The target was the flagellar hook-associated protein of Streptococcus.

Target sequence: MNKEKKLDELREKEAGLFLQEERLLREKRLLENQKENFDWYRSEAQTQLWDSFESYPSSRIFFEQLYSEAFHESNIVSESFLDDLDEINLQKRKLEDDLNDIYHERIRINQTEDKVDGN

Starting minibinder sequence: MAEELFLEKLQLLIAIHRDYFRLFRIHNQAKDPELRAKIAELKSQGSADFEKVQKLAKELRAASSEEAAKEIIEGSKEIVESFRKKLKELD

Predicted complex (target, then binder):
Amino acid sequence: MNKEKKLDELREKEAGLFLQEERLLREKRLLENQKENFDWYRSEAQTQLWDSFESYPSSRIFFEQLYSEAFHESNIVSESFLDDLDEINLQKRKLEDDLNDIYHERIRINQTEDKVDGN
Amino acid sequence: MAEELFLEKLQLLIAIHRDYFRLFRIHNQAKDPELRAKIAELKSQGSADFEKVQKLAKELRAASSEEAAKEIIEGSKEIVESFRKKLKELD
Repeated sequence: MNKEKKLDELREKEAGLFLQEERLLREKRLLENQKENFDWYRSEAQTQLWDSFESYPSSRIFFEQLYSEAFHESNIVSESFLDDLDEINLQKRKLEDDLNDIYHERIRINQTEDKVDGN
Repeated sequence: MAEELFLEKLQLLIAIHRDYFRLFRIHNQAKDPELRAKIAELKSQGSADFEKVQKLAKELRAASSEEAAKEIIEGSKEIVESFRKKLKELD
């Protein structure tokens, strides 16, 4: 296989990885937006419920039990957003490693062609 | 407002918010890319369901009777359960 065909294949692979990087960045922004909107709602619901409760503080223990059970569900949602963001960051690091490998392979091919190319 | 009615409405208001958190949980649980695409399509169709649950929470705060409040809560539960069933069909 000649040098120019190998370099073309690496350029195509690199272009595909850059497109993946753009998709990951867009996905991260969308996920951060969704998490921010959820966090805002969770905060509003918390405020709303405590404001509603102020009229009857003698039932505090009953209210806190129900509130805790409901907001446990919201904690699971928050953790899932953080897990998804961690996964995106992991994929980005692997993609950066792949791009670096292509860079070094390109250098290797050019150096090999300059010194030992039998074609 | 009588204390019993207020405590019943507060309990029901908490239930609406719990159901809304569960709807978010249901939407977030699918991690399979093909399943996520189908869920995104259902999410688009169910966007009005999220808005309707939020509207029901507002109406519950304004409700003046226990009967009206309980009807509002049943509406929110129906929306969440209907959506949960749709997600189970995709598994």

All structures and binding outcomes described here were computed, with no experimental measurement behind them.

In the first round, once the binder carried isoleucine in place of Arg18, binding was expected to fall far below that of the starting design, which served as the initial baseline. The arginine, on the binder's first helix, had rested against target Ala70. The variant could not be placed reliably on the target, so its contacts offered no explanation for the loss.

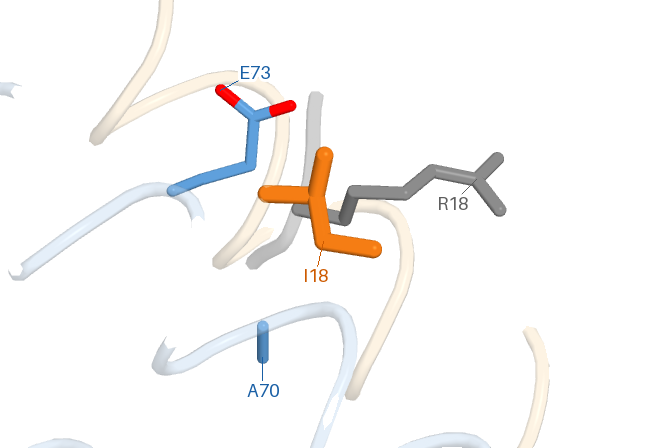
Isoleucine in place of binder Arg18, with the old side chain in gray, the new one in orange, and target Ala70 and Glu73 in blue. Throughout, dashed lines are the polar contacts of just the one model drawn; the text counts only contacts that most of the models share.

A variant with tyrosine in place of binder Leu10 was compared with the baseline, and its predicted binding was judged far worse. On the first helix, the leucine had lain against target Phe53 and Phe63. No dependable model of the new complex emerged, but a larger ring with a polar hydroxyl may have fitted poorly beside these nonpolar residues.

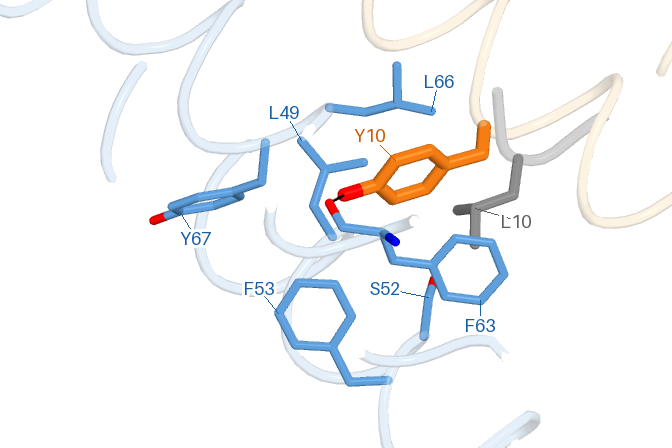
Tyrosine in place of binder Leu10, among target residues including Leu49, Phe53 and Phe63.

With tryptophan in place of both Leu10 and Gln11, the binder was predicted to underperform the baseline by a wide margin. The leucine had met target Phe53 and Phe63, and the glutamine target Phe62, whereas the variant's position was uncertain. Together with the previous round, this suggested limited room at binder position 10, although the paired substitutions could not be separated.

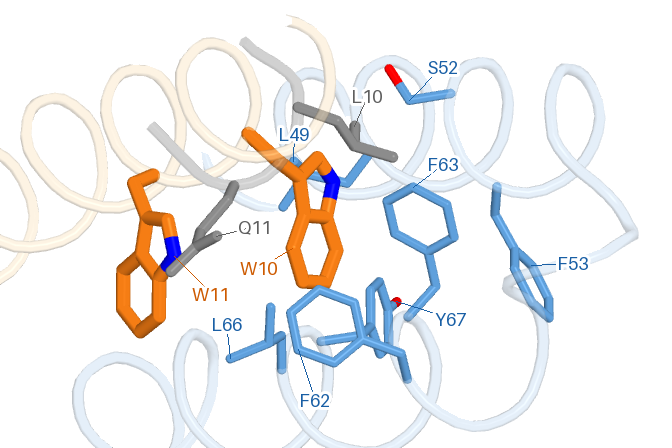
Tryptophan in place of binder Leu10 and Gln11, near target Phe53, Phe62 and Phe63.

Once leucine stood in place of binder Arg22, binding was expected to decrease relative to the baseline. This first-helix arginine had formed a salt bridge with target Glu73, while the leucine found no lasting partner. Binder Arg61 also ceased to lie against target Gln48. A short, neutral side chain cannot pair with a carboxylate, which plausibly accounted for the decline.

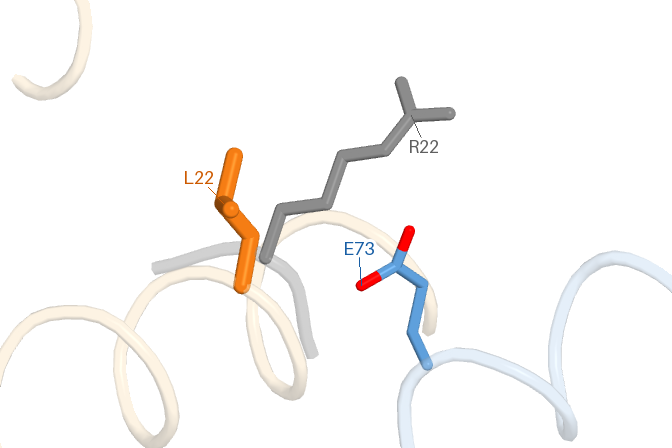
Leucine in place of binder Arg22, shown with target Glu73.

The fifth round put tyrosine in place of His17 on the binder's first helix and lysine in place of Gln54 on its second, and predicted binding was judged worse. The histidine had hydrogen-bonded to target Tyr41 and Gln48 and touched Ala45 and Leu49; the tyrosine retained only Ala45. The lysine kept the glutamine's contact with target Tyr41 and added Glu44, while binder Phe21 lost touch with Tyr41. The missing hydrogen bonds were a possible cause, but neither substitution was tested alone.

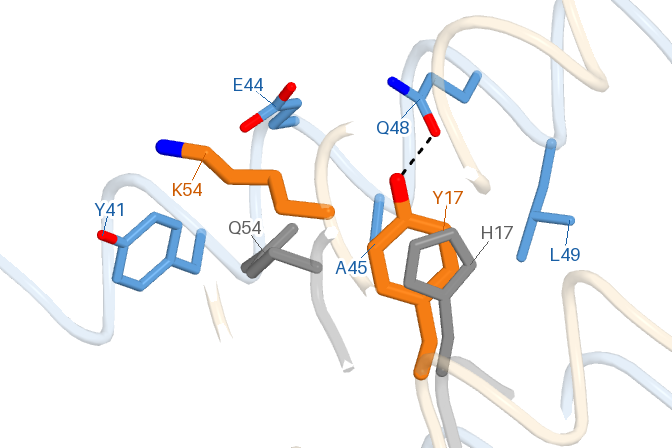
Tyrosine in place of binder His17 and lysine in place of Gln54, with target Tyr41, Glu44, Ala45 and Gln48.

As long as it included glutamine in place of Leu7 and isoleucine in place of Gln54, the binder was predicted to fall far short of the baseline. Leu7, on the first helix, had only grazed target Tyr56 and Ser59, and Gln54 had leaned on target Tyr41. The variant had no trustworthy bound arrangement, and these modest contacts did not explain so large a loss.

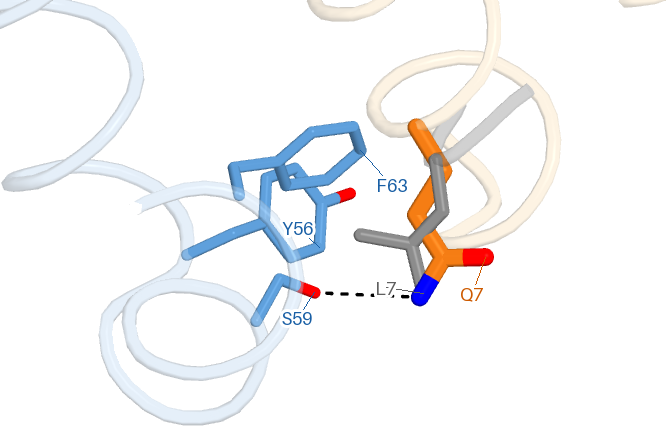
Glutamine in place of binder Leu7, with target Tyr56, Ser59 and Phe63.

With threonine in place of binder Phe21, binding was expected to drop steeply. From the first helix, the phenylalanine had spanned a broad target surface comprising Phe38, Tyr41, Arg42, Ala70, Phe71, Glu73 and Ser74. The new complex could not be modelled with confidence. Threonine, being small and polar, probably could not fill the space occupied by the ring.

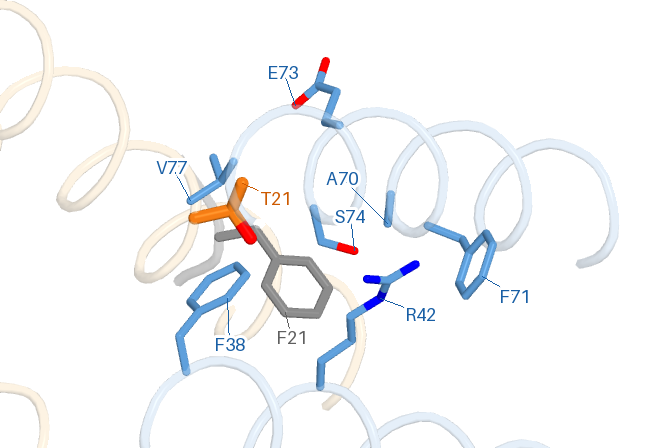
Threonine in place of binder Phe21, among target residues including Phe38, Arg42, Ala70 and Ser74.

The eighth round introduced tryptophan in place of Phe24 and arginine in place of Asn28, both on the binder's first helix, and predicted binding was judged better. The tryptophan preserved the contacts with target Phe38 and Val77 and extended to Phe81. The asparagine had offered a hydrogen bond to target Ser80; the arginine bonded to both the side chain and backbone of that serine, lay along Phe81 and formed a salt bridge with Asp84. Wider aromatic coverage and the new charge pair may both have helped. The two substitutions were carried forward as the new baseline.

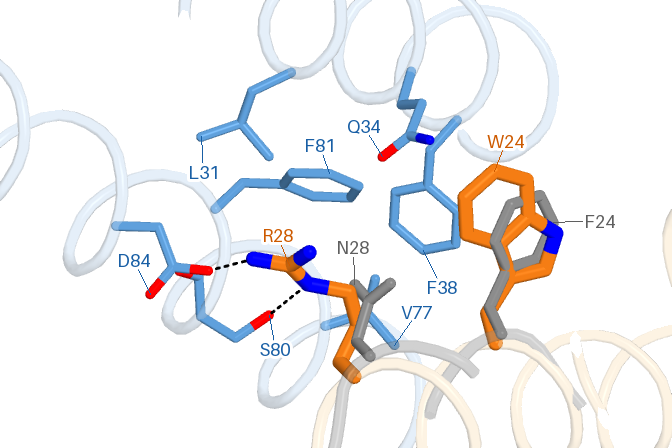
Tryptophan in place of binder Phe24 and arginine in place of Asn28, with target Phe38, Val77, Ser80, Phe81 and Asp84.

Given leucine in place of Gln11 and isoleucine in place of Arg18, the binder was predicted to underperform this baseline. The leucine kept target Phe62 and added Phe63, and the isoleucine still met Ala70. Elsewhere, however, binder Leu13 parted from target Leu49, and binder His17 lost its contact and hydrogen bond with target Tyr41. The isoleucine had fared badly alone in the first round, making it the likelier culprit.

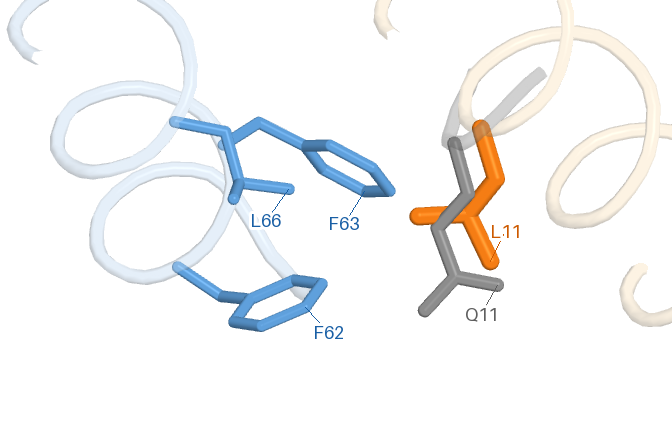
Leucine in place of binder Gln11, with target Phe62, Phe63 and Leu66.

Once the binder had phenylalanine in place of Met1 and lysine in place of Arg28, binding was expected to decrease. The methionine, in the terminal loop, had brushed target Tyr56, whereas the phenylalanine made no persistent contact. The lysine reproduced most of the arginine's interactions, including the salt bridge with target Asp84, but lacked the hydrogen bond to the Ser80 backbone. Arginine's branched, hydrogen-donating tip may suit this site better, although its effect was not isolated.

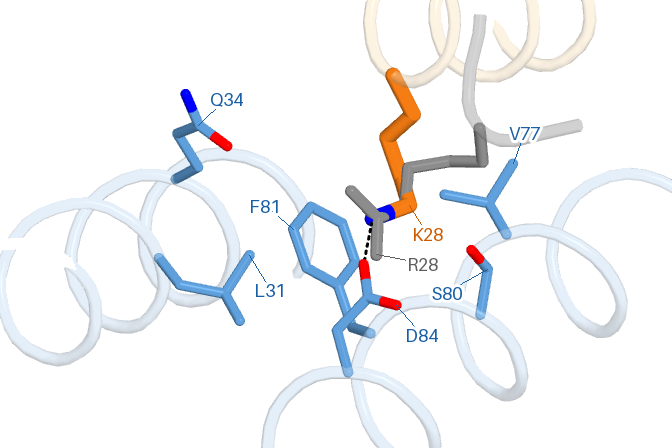
Lysine in place of binder Arg28, near target Ser80, Phe81 and Asp84.

Leucine in place of binder Ile14 was assessed next, and predicted binding was judged about equivalent. Both side chains reached from the first helix to target Leu49 and Leu66, with leucine exchanging Phe63 for Tyr67. This hydrophobic patch appeared to accept either shape, and the baseline kept its isoleucine.

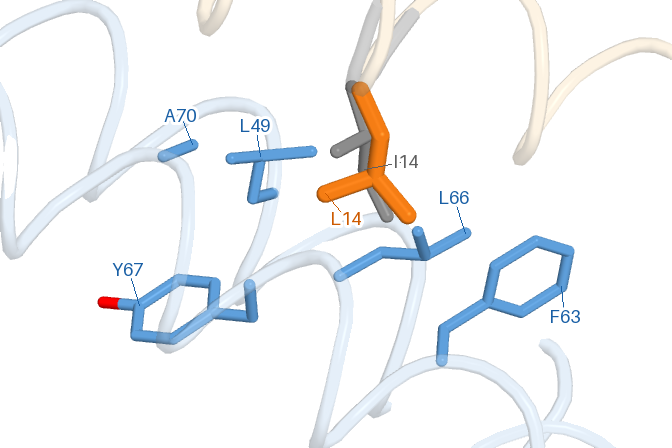
Leucine in place of binder Ile14, with target Leu49, Phe63, Leu66 and Tyr67.

With lysine in place of Phe6 and alanine in place of Val53, the binder was predicted to outbind the baseline. On the first helix, the lysine lay against target Tyr56 as the phenylalanine had. On the second, the valine had only skimmed target Tyr41, while the alanine's backbone hydrogen-bonded to Gln48. Binder Glu3 gained a hydrogen bond to target Ser58 and binder Leu7 reached target Phe62, although binder Leu13 left target Leu49. The smaller alanine may have let the helix settle differently, but credit belonged to the pair, and both entered the baseline.

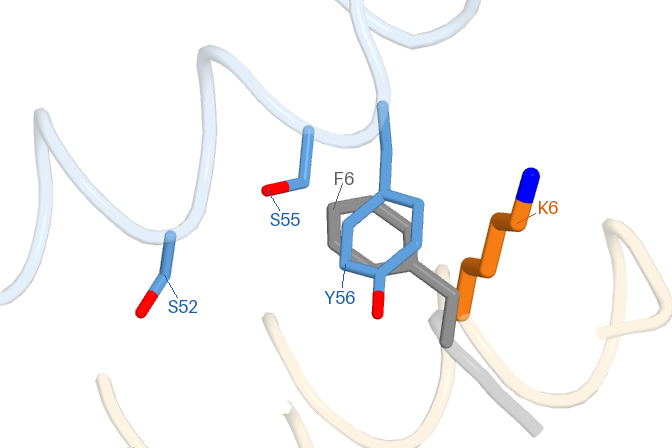
Lysine in place of binder Phe6, with target Ser52, Ser55 and Tyr56.

When the binder carried threonine in place of Trp24 and alanine in place of Glu51, binding was expected to decrease sharply. The threonine still touched target Phe38 and Val77 but gave up the tryptophan's contacts with Tyr41 and Phe81. Position 51, on the binder's second helix, had no stable partner before or after, so lost aromatic coverage was the more evident explanation.

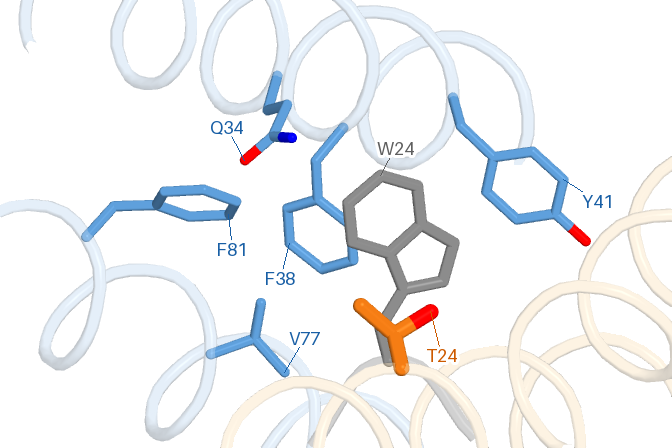
Threonine in place of binder Trp24, with target Phe38, Tyr41, Val77 and Phe81.

The fourteenth round tested isoleucine in place of binder Glu51, and predicted binding was judged better. The glutamate had made no consistent contact, and the isoleucine only lightly touched target Tyr41. Farther away, binder Leu7 shifted from target Phe62 to Phe63, and binder Ile14 and Arg18 gained target Tyr67 and Glu69, respectively. Binder Leu10 lost target Ser52, and binder His17 its hydrogen bond to target Gln48. These mixed changes did not clearly explain the gain, though removing a negative charge may have helped against an acidic target. The isoleucine was retained in the baseline.

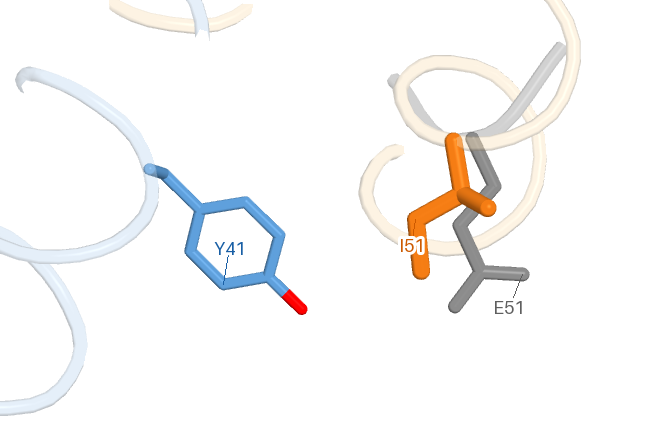
Isoleucine in place of binder Glu51, shown with target Tyr41.

As long as asparagine stood in place of Arg18 and leucine in place of Ser47, the binder was predicted to trail the baseline. By this stage the arginine formed a salt bridge with target Glu69; the asparagine hydrogen-bonded to that residue's backbone instead and stayed against Ala70. On the second helix, leucine met target Tyr41 just as serine had, while contacts around binder Leu7, Leu10 and Ile14 were rearranged. Every variant lacking Arg18 had lost ground, consistent with a preference for positive charge there.

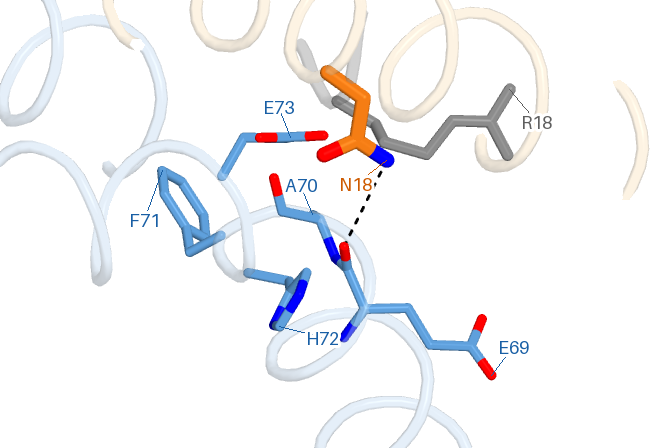
Asparagine in place of binder Arg18, near target Glu69, Ala70 and Glu73.

Once asparagine was in place of binder Phe50, binding was expected to fall far below the baseline. This second-helix ring had covered target Tyr41, Glu44 and Ala45. The asparagine reached only Tyr41, to which it hydrogen-bonded, and several first-helix contacts shifted as well. The new polar bond apparently could not compensate for the surface that the ring had buried.

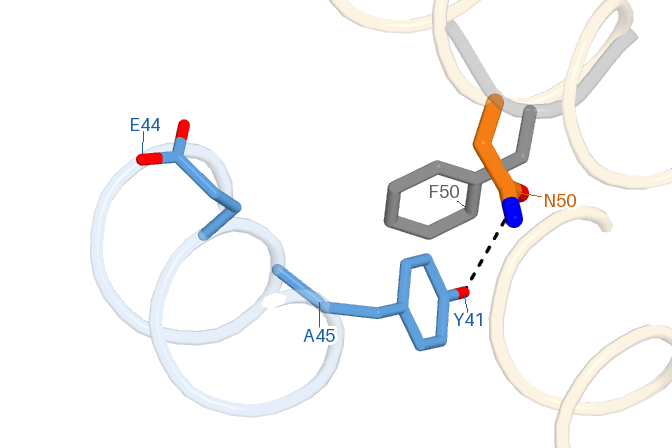
Asparagine in place of binder Phe50, with target Tyr41, Glu44 and Ala45.

A binder with isoleucine in place of Leu7 and threonine in place of Trp24 was then weighed against the baseline, and its predicted binding was judged much worse. The isoleucine preserved the contact with target Phe63, but the threonine lost target Asn37, Tyr41 and Phe81. The salt bridge from binder Arg18 to target Glu69 also disappeared, as did the hydrogen bond from binder Gln54 to the backbone of target Glu44. Threonine at position 24 had now accompanied large losses with different partners, strengthening the inference that the large ring mattered.

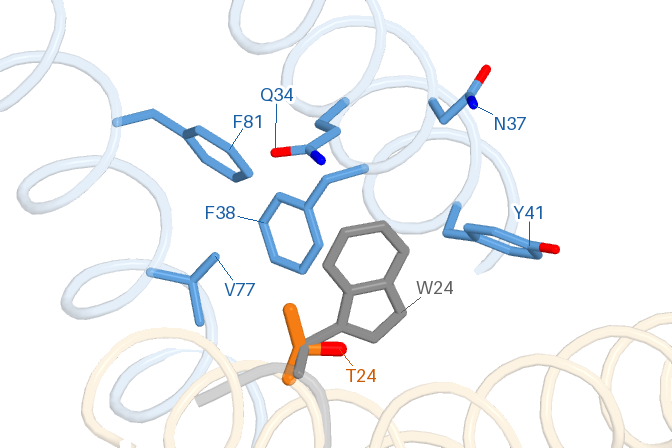
Threonine in place of binder Trp24, with target Asn37, Phe38, Tyr41, Val77 and Phe81.

With threonine in place of Lys58, the binder was predicted to bind less well than the baseline. The second-helix lysine had made only glancing contact with target Gln48, and the threonine made none that lasted. Binder Phe21 traded target Ala70 for Phe71, while binder Ile14 and Ser47 lost target Tyr67 and Tyr41, respectively. The local contacts explained little; the lost charge or threonine's weaker preference for helices may have contributed.

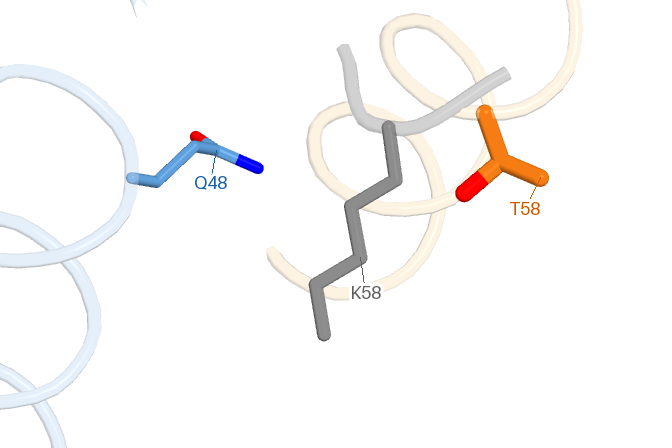
Threonine in place of binder Lys58, shown with target Gln48.

Once the binder had tyrosine in place of Trp24 and alanine in place of Arg61, binding was expected to decrease greatly. The tyrosine retained only target Phe38 and Val77. The alanine, on the second helix, forfeited the arginine's hydrogen bond to target Gln48 and salt bridge with Asp51. Binder His17 regained hydrogen bonds to target Tyr41 and Gln48, but binder Arg18 lost target Glu69. Both substitutions removed interactions, so neither could be blamed alone.

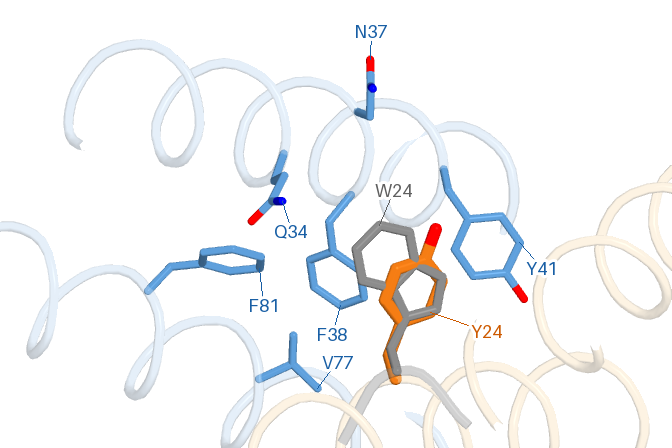
Tyrosine in place of binder Trp24, with target Asn37, Phe38, Tyr41, Val77 and Phe81.

The best design overall was the baseline established in the fourteenth round. It carried lysine in place of Phe6, tryptophan in place of Phe24, arginine in place of Asn28, isoleucine in place of Glu51 and alanine in place of Val53. It was predicted to bind far better than the starting design, and its interface was modelled with confidence.

Final sequence: MAEELKLEKLQLLIAIHRDYFRLWRIHRQAKDPELRAKIAELKSQGSADFIKAQKLAKELRAASSEEAAKEIIEGSKEIVESFRKKLKELD

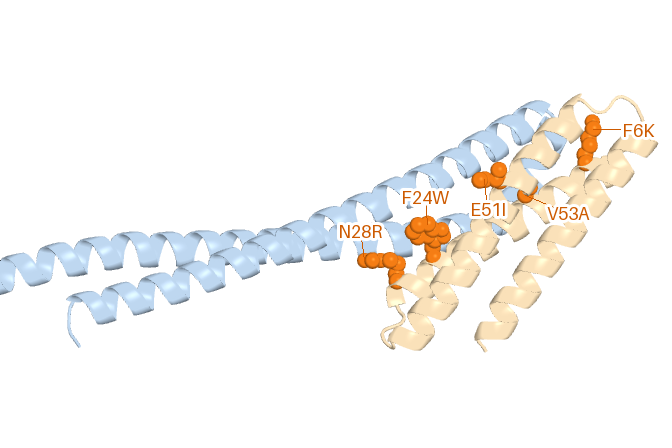
The whole final complex, with the target in pale blue, the binder in pale orange and the side chains that differ from the start as orange spheres.

Taken together, the predictions favored a binder whose first helix laid hydrophobic side chains along the target and flanked them with arginines. Aliphatic residues at binder positions 7, 10 and 14 suited the patch around target Phe63, with isoleucine and leucine about interchangeable at 14. Large rings were favored farther along: binder Phe21 between target Phe38 and Ala70, and binder Trp24 across target Phe38, Tyr41, Val77 and Phe81. Among the binder's arginines, Arg18 paired with target Glu69, Arg22 and Arg25 with target Glu73, and Arg28 with target Asp84 and Ser80.

On the second helix, the predictions favored Phe50 against target Tyr41 and Ala45, together with Gln54 and Arg61 making polar interactions around target Glu44, Gln48 and Asp51. Isoleucine was preferred to glutamate at binder position 51, while Lys6 and Ala53 were supported only as a pair. The changes to avoid, some seen only in combination, were bulky aromatics at binder position 10, tyrosine at 17, smaller side chains at 21, 24 or 50, and removal of positive charge at 18, 22, 58 or 61.